# Substitutions in a nanobody against aspartate dehydrogenase

Target, bacterial aspartate dehydrogenase: MSKFRIPKTNSVPYDSDKQIAVIKCSICTGEQVAGFKSKEDGHFTEVMLIRDAKDLEMFKKMYKVTEVKKEY

Starting nanobody, numbered sequentially: DVQLVESGGGLVQAGGSLRLSCAASGFTFSDYAMYWGRQAPGKGREWVSFIRDDGSNTAYASSVKGRFTISRDNAKNTLYLQMNNLKPEDTALYYCAKIDLDSDDFFDSWGQGTQVTVSS

The two are predicted to dock like this:
């Protein structure tokens, strides 16, 4: 018998019509921060620091993002 | 058997604080990222926060960032959510879930939930 499973969440914090998933890369430190940039005003909302491939995979899975673009 | 048991909910006035706990058993807790979600009446399920398996990275929904803090104690198999400066819109059933990054459906278990009610 399978255990309890939660259904996929309908919570989608990302609207591809209004926002772009980006990784902001710091030239000074090399740090990478994943988040969403508004297509309307360019405001960037930080979501999480990306330190390795596991962090990126977690970001992409939680927000259902297939591609993410680096910006400097 | 995977079991997740939430506790620590209650009635609190706006501006108050609560600390939720999620006791885990039936799996290797330290191998999995964990997640808090909530569901308010008349709304769909909303993610609140998640934390990496070793606790080294966290993320928050914008509505709670700066007010809520997720943490975990892998030695005690327990996930926590510290909620500060609570608002009436935080009223919801709060539940924890196990995240399986190797699965197409990365949620596979969740708890029964603990009710948080914030009065004005």
């Amino acid at each position: 018998m399978s255990k309890f499973r939660i259904p996929k969440t309908n919570s989608v914090p990302y609207d591809s019509d209004k926002q772009i998933a980006v990784i902001k890369c710091s030239i000074c430190t090399g740090e990478q921060v994943a988040g969403f940039k508004s297509k309307e005003d360019g405001h960037f909302t930080e979501v999480m620091l990306i330190r390795d491939a596991k962090d990126l995979e977690m970001f992409k899975k939680m927000y259902k993002v297939t591609e993410v673009k680096k910006e400097y | 058997d995977v079991q997740l048991v939430e506790s620590g909910g209650g009635l609190v006035q706006a501006g108050g604080s609560l600390r939720l706990s999620c006791a885990a058993s039936g799996f290797t807790f330290s191998d999995y990222a964990m997640y808090w979600g909530r569901q308010a009446p008349g709304k769909g399920r909303e993610w609140v926060s998640f934390i990496r398996d070793d606790g080294s990275n966290t993320a928050y929904a914008s509505s709670v960032k700066g007010r809520f803090t997720i943490s975990r104690d892998n030695a005690k198999n327990t996930l926590y959510l510290q909620m500060n400066n609570l608002k009436p819109e935080d009223t919801a059933l709060y539940y924890c879930a196990k995240i399986d990054l190797d699965s197409d459906d990365f949620f596979d278990s969740w708890g029964q939930g603990t009710q948080v009610t914030v009065s004005s």

All structures and binding effects here are computed predictions, not measurements.

## Trial 1: F50I/F107Q

The binder's F50 (CDR2) rests against target M48, M58 and M62, and its F107 (CDR3) against target I6. Would F50I/F107Q change binding?

Result: No, predicted binding is essentially unchanged, and the starting design stays. The pose shifts, I50 keeps only target M58, and Q107 has no lasting partner. The contacts do not explain this tolerance.

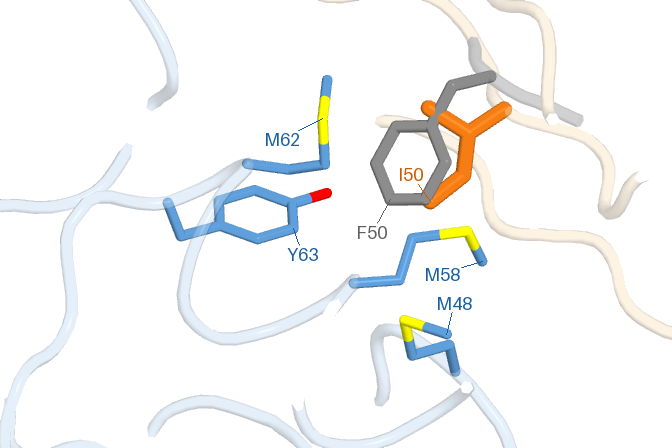
F50I near target M48, M58, M62 and Y63, with the old side chain gray, the new orange and target residues blue. These views use one predicted model apiece and draw its polar contacts as dashes; the text follows the consensus of the predictions, so the two can differ.

## Trial 2: F106Q

In CDR3, F106 lies against target K61 and M62. How does F106Q compare with the starting design?

Result: It probably outperforms it, becoming the best design so far. Q106 still touches target K61, which gains contact with binder I99 and trades a backbone hydrogen bond from binder L101 to D100. A flexible polar residue may let the loop settle better.

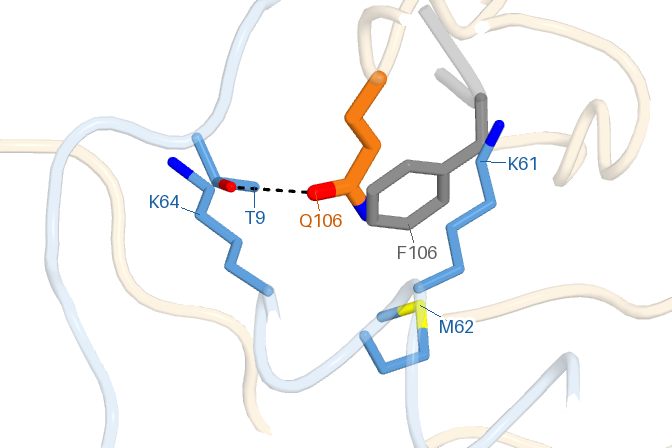
F106Q with target T9, K61, M62 and K64.

## Trial 3: A33W/D108F

A33 (CDR1) touches target M58, while D108 (CDR3) grazes target R5, I6 and K61. What does A33W/D108F do to affinity?

Result: Predicted affinity holds steady, and neither substitution is kept. W33 reaches target M48, K54, D55 and M58, but binder W47, R52 and I99 lose contacts, perhaps cancelling the gain.

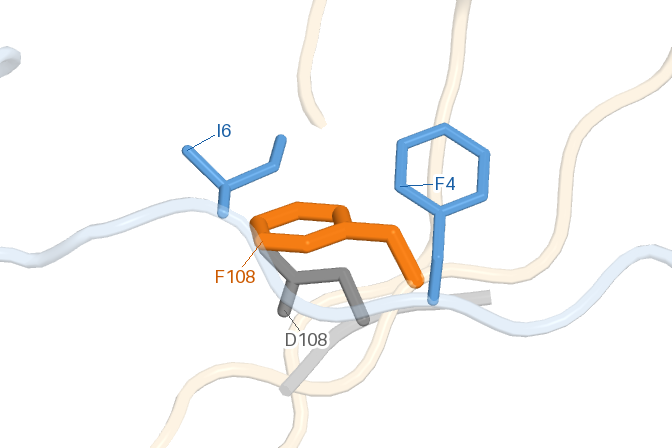
D108F near target F4 and I6, with the old binder overlaid on the new pose.

## Trial 4: A59Y

A59 (CDR2) sits against target M48. What is the expected effect of A59Y?

Result: It is expected to diminish binding and is dropped. No reliable pose emerges, possibly because the ring lacks room.

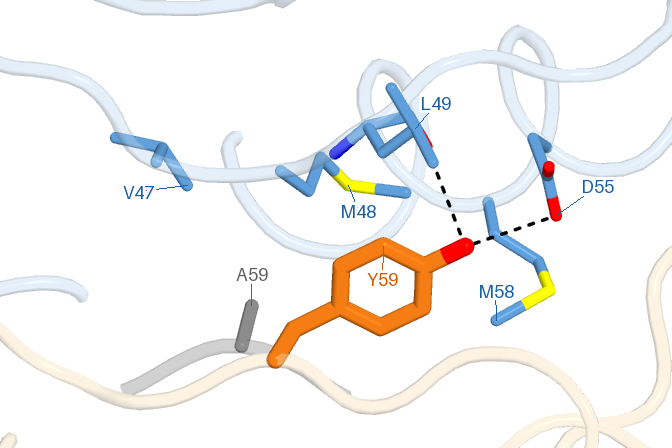
A59Y with target V47, M48 and L49.

## Trial 5: L101D

L101 (CDR3) contacts target M58 and K61. True or false: L101D strengthens binding?

Result: False; predicted binding weakens, so leucine stays. The pose is uncertain, but a short, charged side chain probably suits the nonpolar methionine poorly.

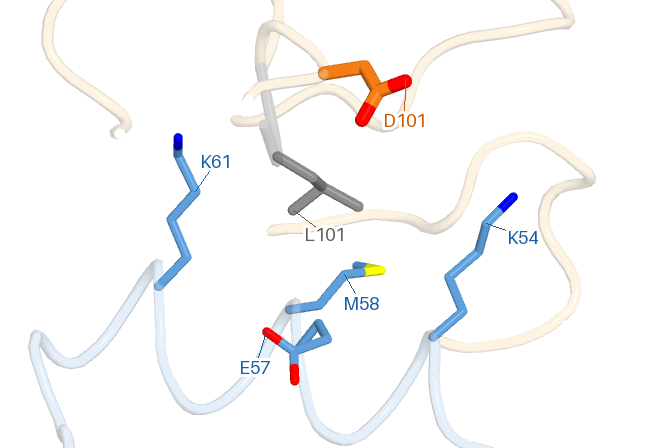
L101D overlaid on the earlier pose, near target E57, M58 and K61.

## Trial 6: R52E

R52 (CDR2) forms salt bridges with target D52 and D55 and touches K54 and M58, though the target's positive R51 and K54 lie close. Would R52E change binding?

Result: Yes, predicted binding is far weaker, with no dependable pose. Arginine stays. Reversing the charge likely turns attraction to the aspartates into repulsion.

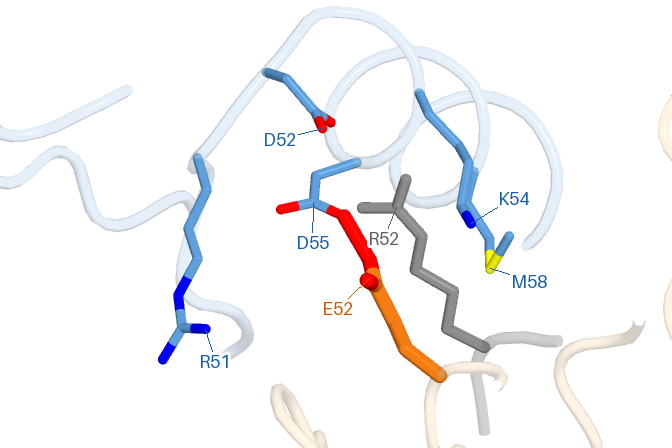
R52E among target R51, D52, K54 and D55.

## Trial 7: Y35W/L101K

Y35 (CDR1) leans on target M62, and binder L101 on target M58 and K61. How does Y35W/L101K compare with the best design so far?

Result: It probably underperforms by a wide margin and is discarded. Its placement is unresolved. Tryptophan's bulk or a positive charge beside target K61 could be responsible.

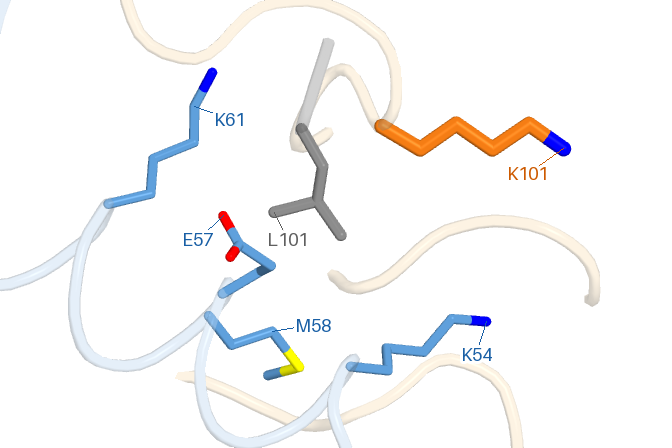
L101K overlaid on the earlier pose, near target E57, M58 and K61.

## Trial 8: Y35I/D105W

Binder Y35 contacts target M62, while D105 (CDR3) skims target K8 and K61. What does Y35I/D105W do to affinity?

Result: It sharply lowers predicted affinity and is not kept. No convincing pose appears. Losing the ring beside methionine or the acid near the lysines may matter.

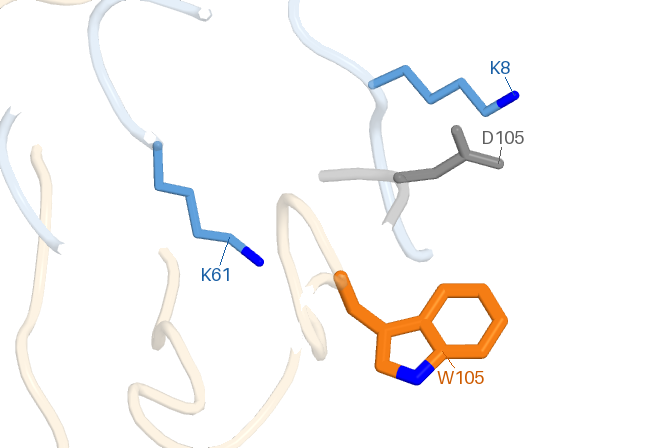
D105W overlaid on the earlier pose, near target K8 and K61.

## Trial 9: F50Y

Binder F50 now nestles among target M48, M58, M62 and Y63. What effect is expected from F50Y?

Result: Diminished binding is expected, so phenylalanine stays. The pose is uncertain, but burying a hydroxyl in this hydrophobic patch may be costly.

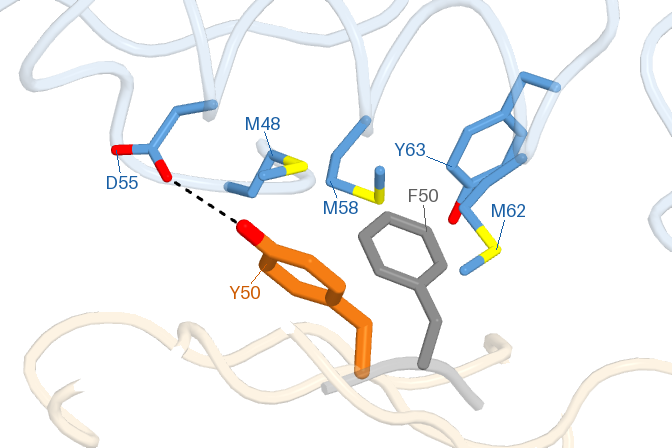
F50Y with target M48, M58, M62 and Y63.

## Trial 10: L101V

Binder L101 lies along target M58 and K61. True or false: L101V strengthens binding?

Result: False; modelled binding weakens, and leucine remains. V101 only brushes target E57, M58 and K61, although binder D105 gains a salt bridge to that lysine. Valine seems too short for this surface.

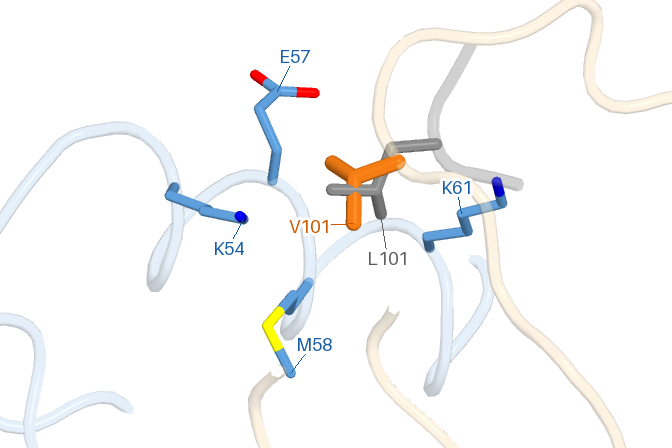
L101V with target E57, M58 and K61.

## Trial 11: F50V

Binder F50 covers target M48, M58, M62 and Y63. Would F50V alter binding?

Result: Yes, predicted binding weakens, and the substitution is dropped. V50 retains only target M58, and binder A33 and Y35 lose their methionine contacts. Reduced coverage may contribute, but cannot be the whole explanation, since isoleucine was tolerated alongside F107Q.

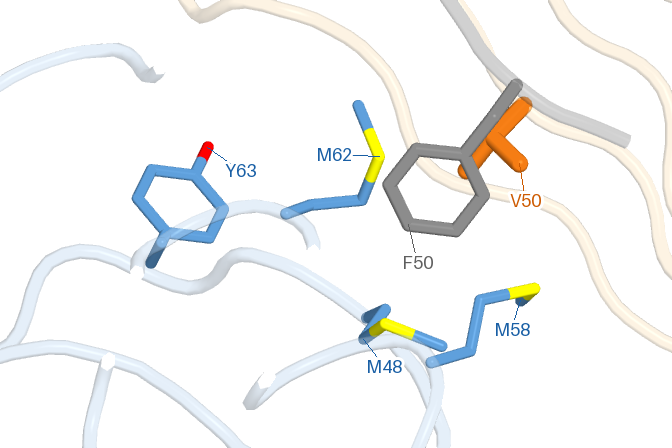
F50V with target M48, M58, M62 and Y63.

## Trial 12: S56R/T58S/I99L/S103V

In CDR2, S56 hydrogen-bonds to target R51 and T58 grazes target M48. In CDR3, I99 contacts target K61 and M62, and S103 brushes that lysine. How does S56R/T58S/I99L/S103V fare?

Result: It probably outperforms the best design so far and replaces it. R56 and V103 make backbone hydrogen bonds to target R51 and K61 respectively, while S58 and L99 keep their predecessors' contacts. Binder L101 reaches target E57, and binder D105 forms a salt bridge with target K64. CDR3 may be better seated, though no single substitution can be credited.

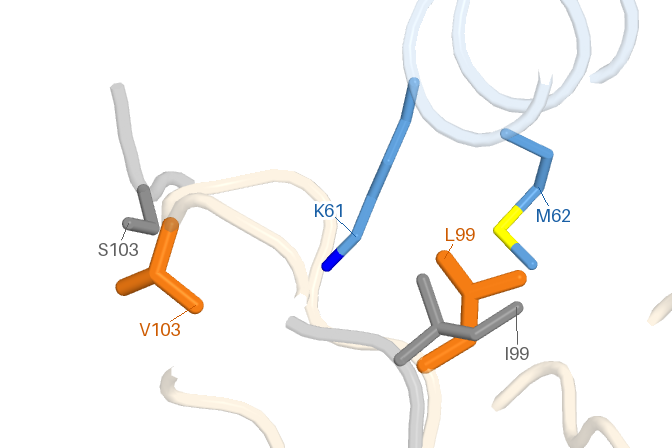
I99L/S103V with target K61 and M62.

## Trial 13: A33S/R56S

Binder A33 now only skims target M58, and binder R56 hydrogen-bonds through its backbone to target R51. What does A33S/R56S do to affinity?

Result: It raises predicted affinity, and both are carried forward. The serines touch those same partners lightly, while framework R45 gains contact with target K8. These small changes do not clearly explain the gain.

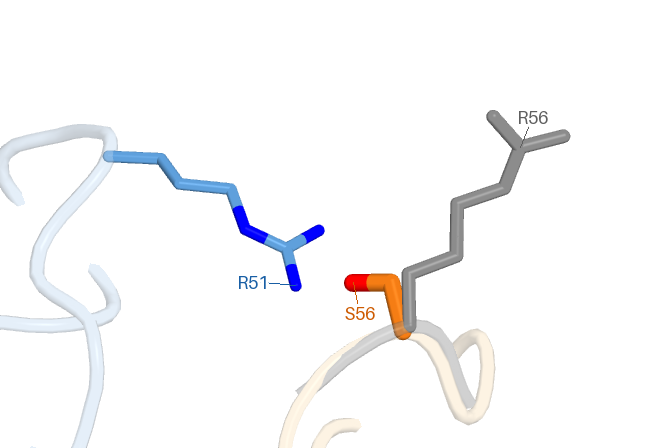
R56S beside target R51.

## Trial 14: L99M/Q106F

Binder L99 contacts target K61 and M62, and binder Q106 now rests on target T9. What is the expected effect of L99M/Q106F?

Result: The pair is expected to diminish binding and is dropped. M99 meets target M58 and M62, and F106 meets target K61. Binder W47 and D105 lose contacts around target T9 and N10, which may explain the decline.

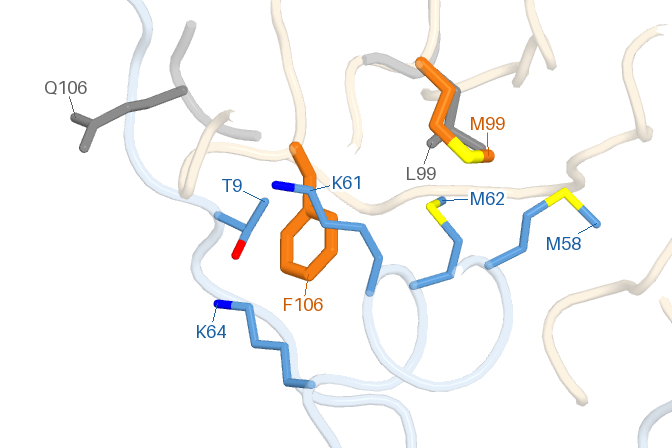
L99M/Q106F near target T9, M58, K61 and M62, with the old binder overlaid on the new pose.

## Trial 15: N57Y/Q106F

N57 (CDR2) hydrogen-bonds to the target's D55 and L49 backbone, while binder Q106 touches target T9. True or false: N57Y/Q106F strengthens binding?

Result: False; predicted binding is much weaker, and neither is kept. No trustworthy pose emerges. Tyrosine may disrupt asparagine's hydrogen bonds, but its effect is not isolated.

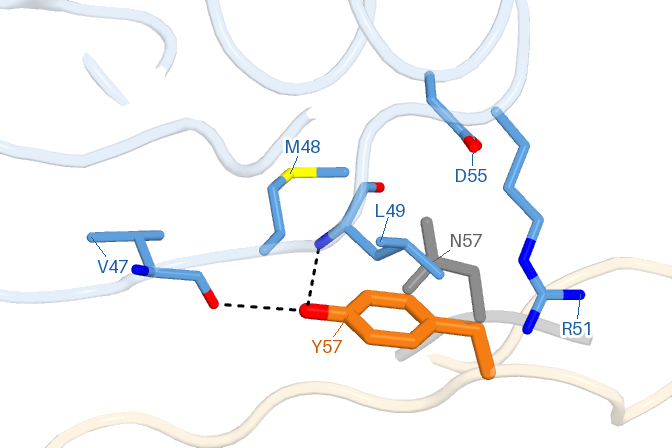
N57Y with target L49, R51 and D55.

## Trial 16: L101F/Q106F

Binder L101 spans target E57, M58 and K61, and binder Q106 meets target T9. Would L101F/Q106F change binding?

Result: Yes, computed binding is far weaker, so the pair is discarded. F101 keeps leucine's partners, but F106 has no stable contact. Framework R45 loses its contact with target K8 and hydrogen bonds to target S11, a plausible cause.

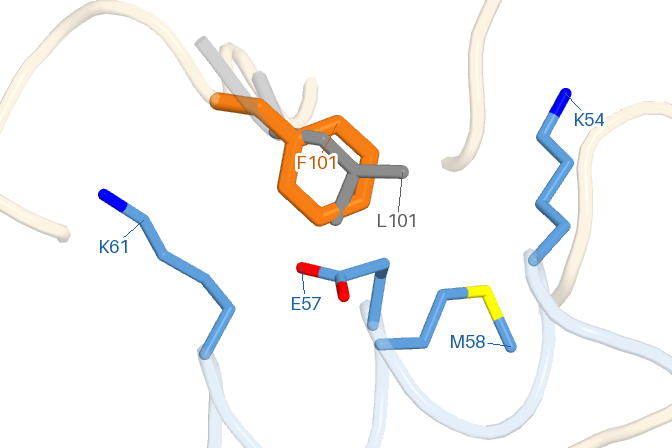
L101F with target E57, M58 and K61.

## Trial 17: Q106Y

Binder Q106 sits against target T9. How does Q106Y compare with the best design so far?

Result: It probably underperforms, and glutamine stays. Y106 merely grazes target I6 and K8. Binder R45 loses contact with target K8, and binder D105 loses contacts with target N10, suggesting that the ring unsettles the fit against this loop.

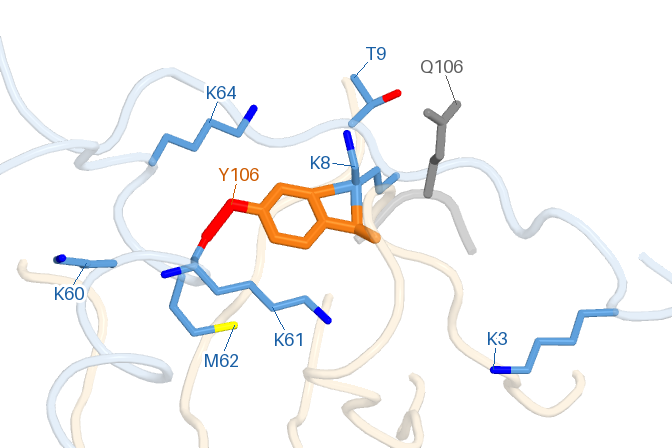
Q106Y with target K8, T9 and K61.

## Trial 18: Y35L/Q106L

Binder Y35 and Q106 touch target M62 and T9 respectively. What does Y35L/Q106L do to affinity?

Result: It greatly lowers predicted affinity and is dropped. L35 scarcely reaches target M62, and L106 contacts target K61. The pose shifts, and binder R45 loses its hydrogen bonds to target S11. Either substitution could contribute.

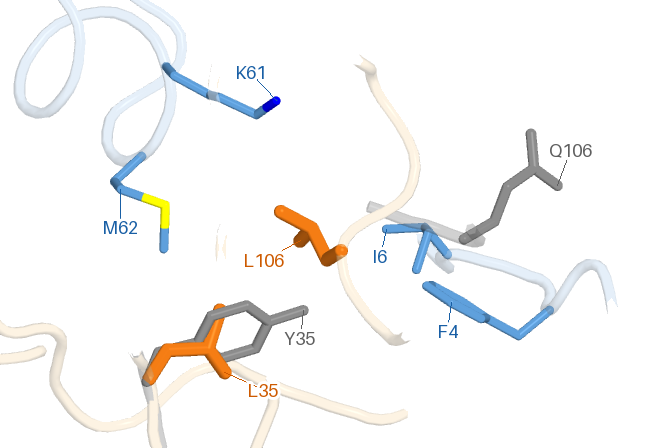
Y35L/Q106L near target K61 and M62, with the old binder overlaid on the new pose.

## Trial 19: Q106F

Binder Q106 contacts target T9. True or false: Q106F alone strengthens binding?

Result: False; predicted binding is far weaker, and glutamine remains. F106 lies against target K8 and K61, but binder R45 loses its hydrogen bonds to target S11, and binder W47 its contact with target N10. The ring appears to disturb the hold on this loop, so it could account for the losses in trials 14 to 16.

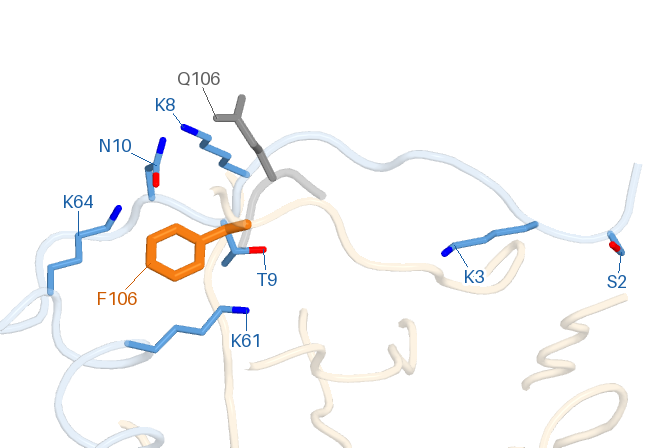
Q106F with target K8, T9, N10 and K61.

## What does this target want from a binder?

The best design overall comes from trial 13 and is predicted to bind far better than the start. It carries A33S/T58S/I99L/S103V/F106Q, with position 56 back to serine.

Final sequence: DVQLVESGGGLVQAGGSLRLSCAASGFTFSDYSMYWGRQAPGKGREWVSFIRDDGSNSAYASSVKGRFTISRDNAKNTLYLQMNNLKPEDTALYYCAKLDLDVDDQFDSWGQGTQVTVSS

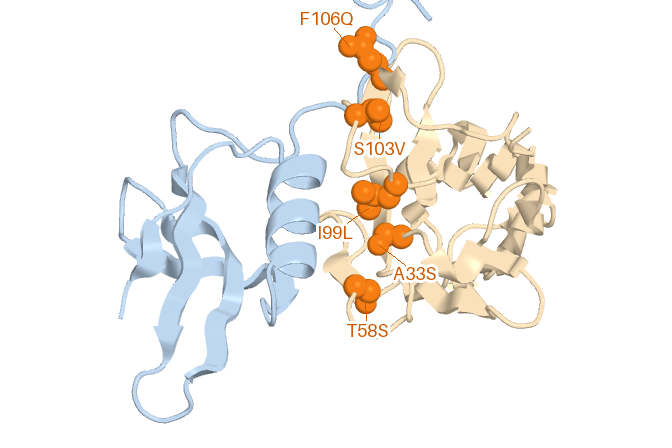
The final complex, with the target pale blue, the binder pale orange and side chains that differ from the start as orange spheres.

The predictions favor hydrophobic cover for the target's M48, M58, M62 and Y63, supplied by binder Y35, W47, F50, L99 and L101. Beside that patch, they favor a positive R52 facing the target's aspartates and a small residue at binder position 59, while binder N57 supplies hydrogen bonds. Glutamine is preferred at binder position 106, apparently helping binder R45, W47 and D105 engage the target loop from K8 to S11.

On the binder, the predictions disfavor an acid at 52, tyrosine at 59, tyrosine or valine at 50, aspartate or valine at 101, and phenylalanine or tyrosine at 106. Replacing Y35 or N57 also looks risky, though each is changed only alongside another substitution.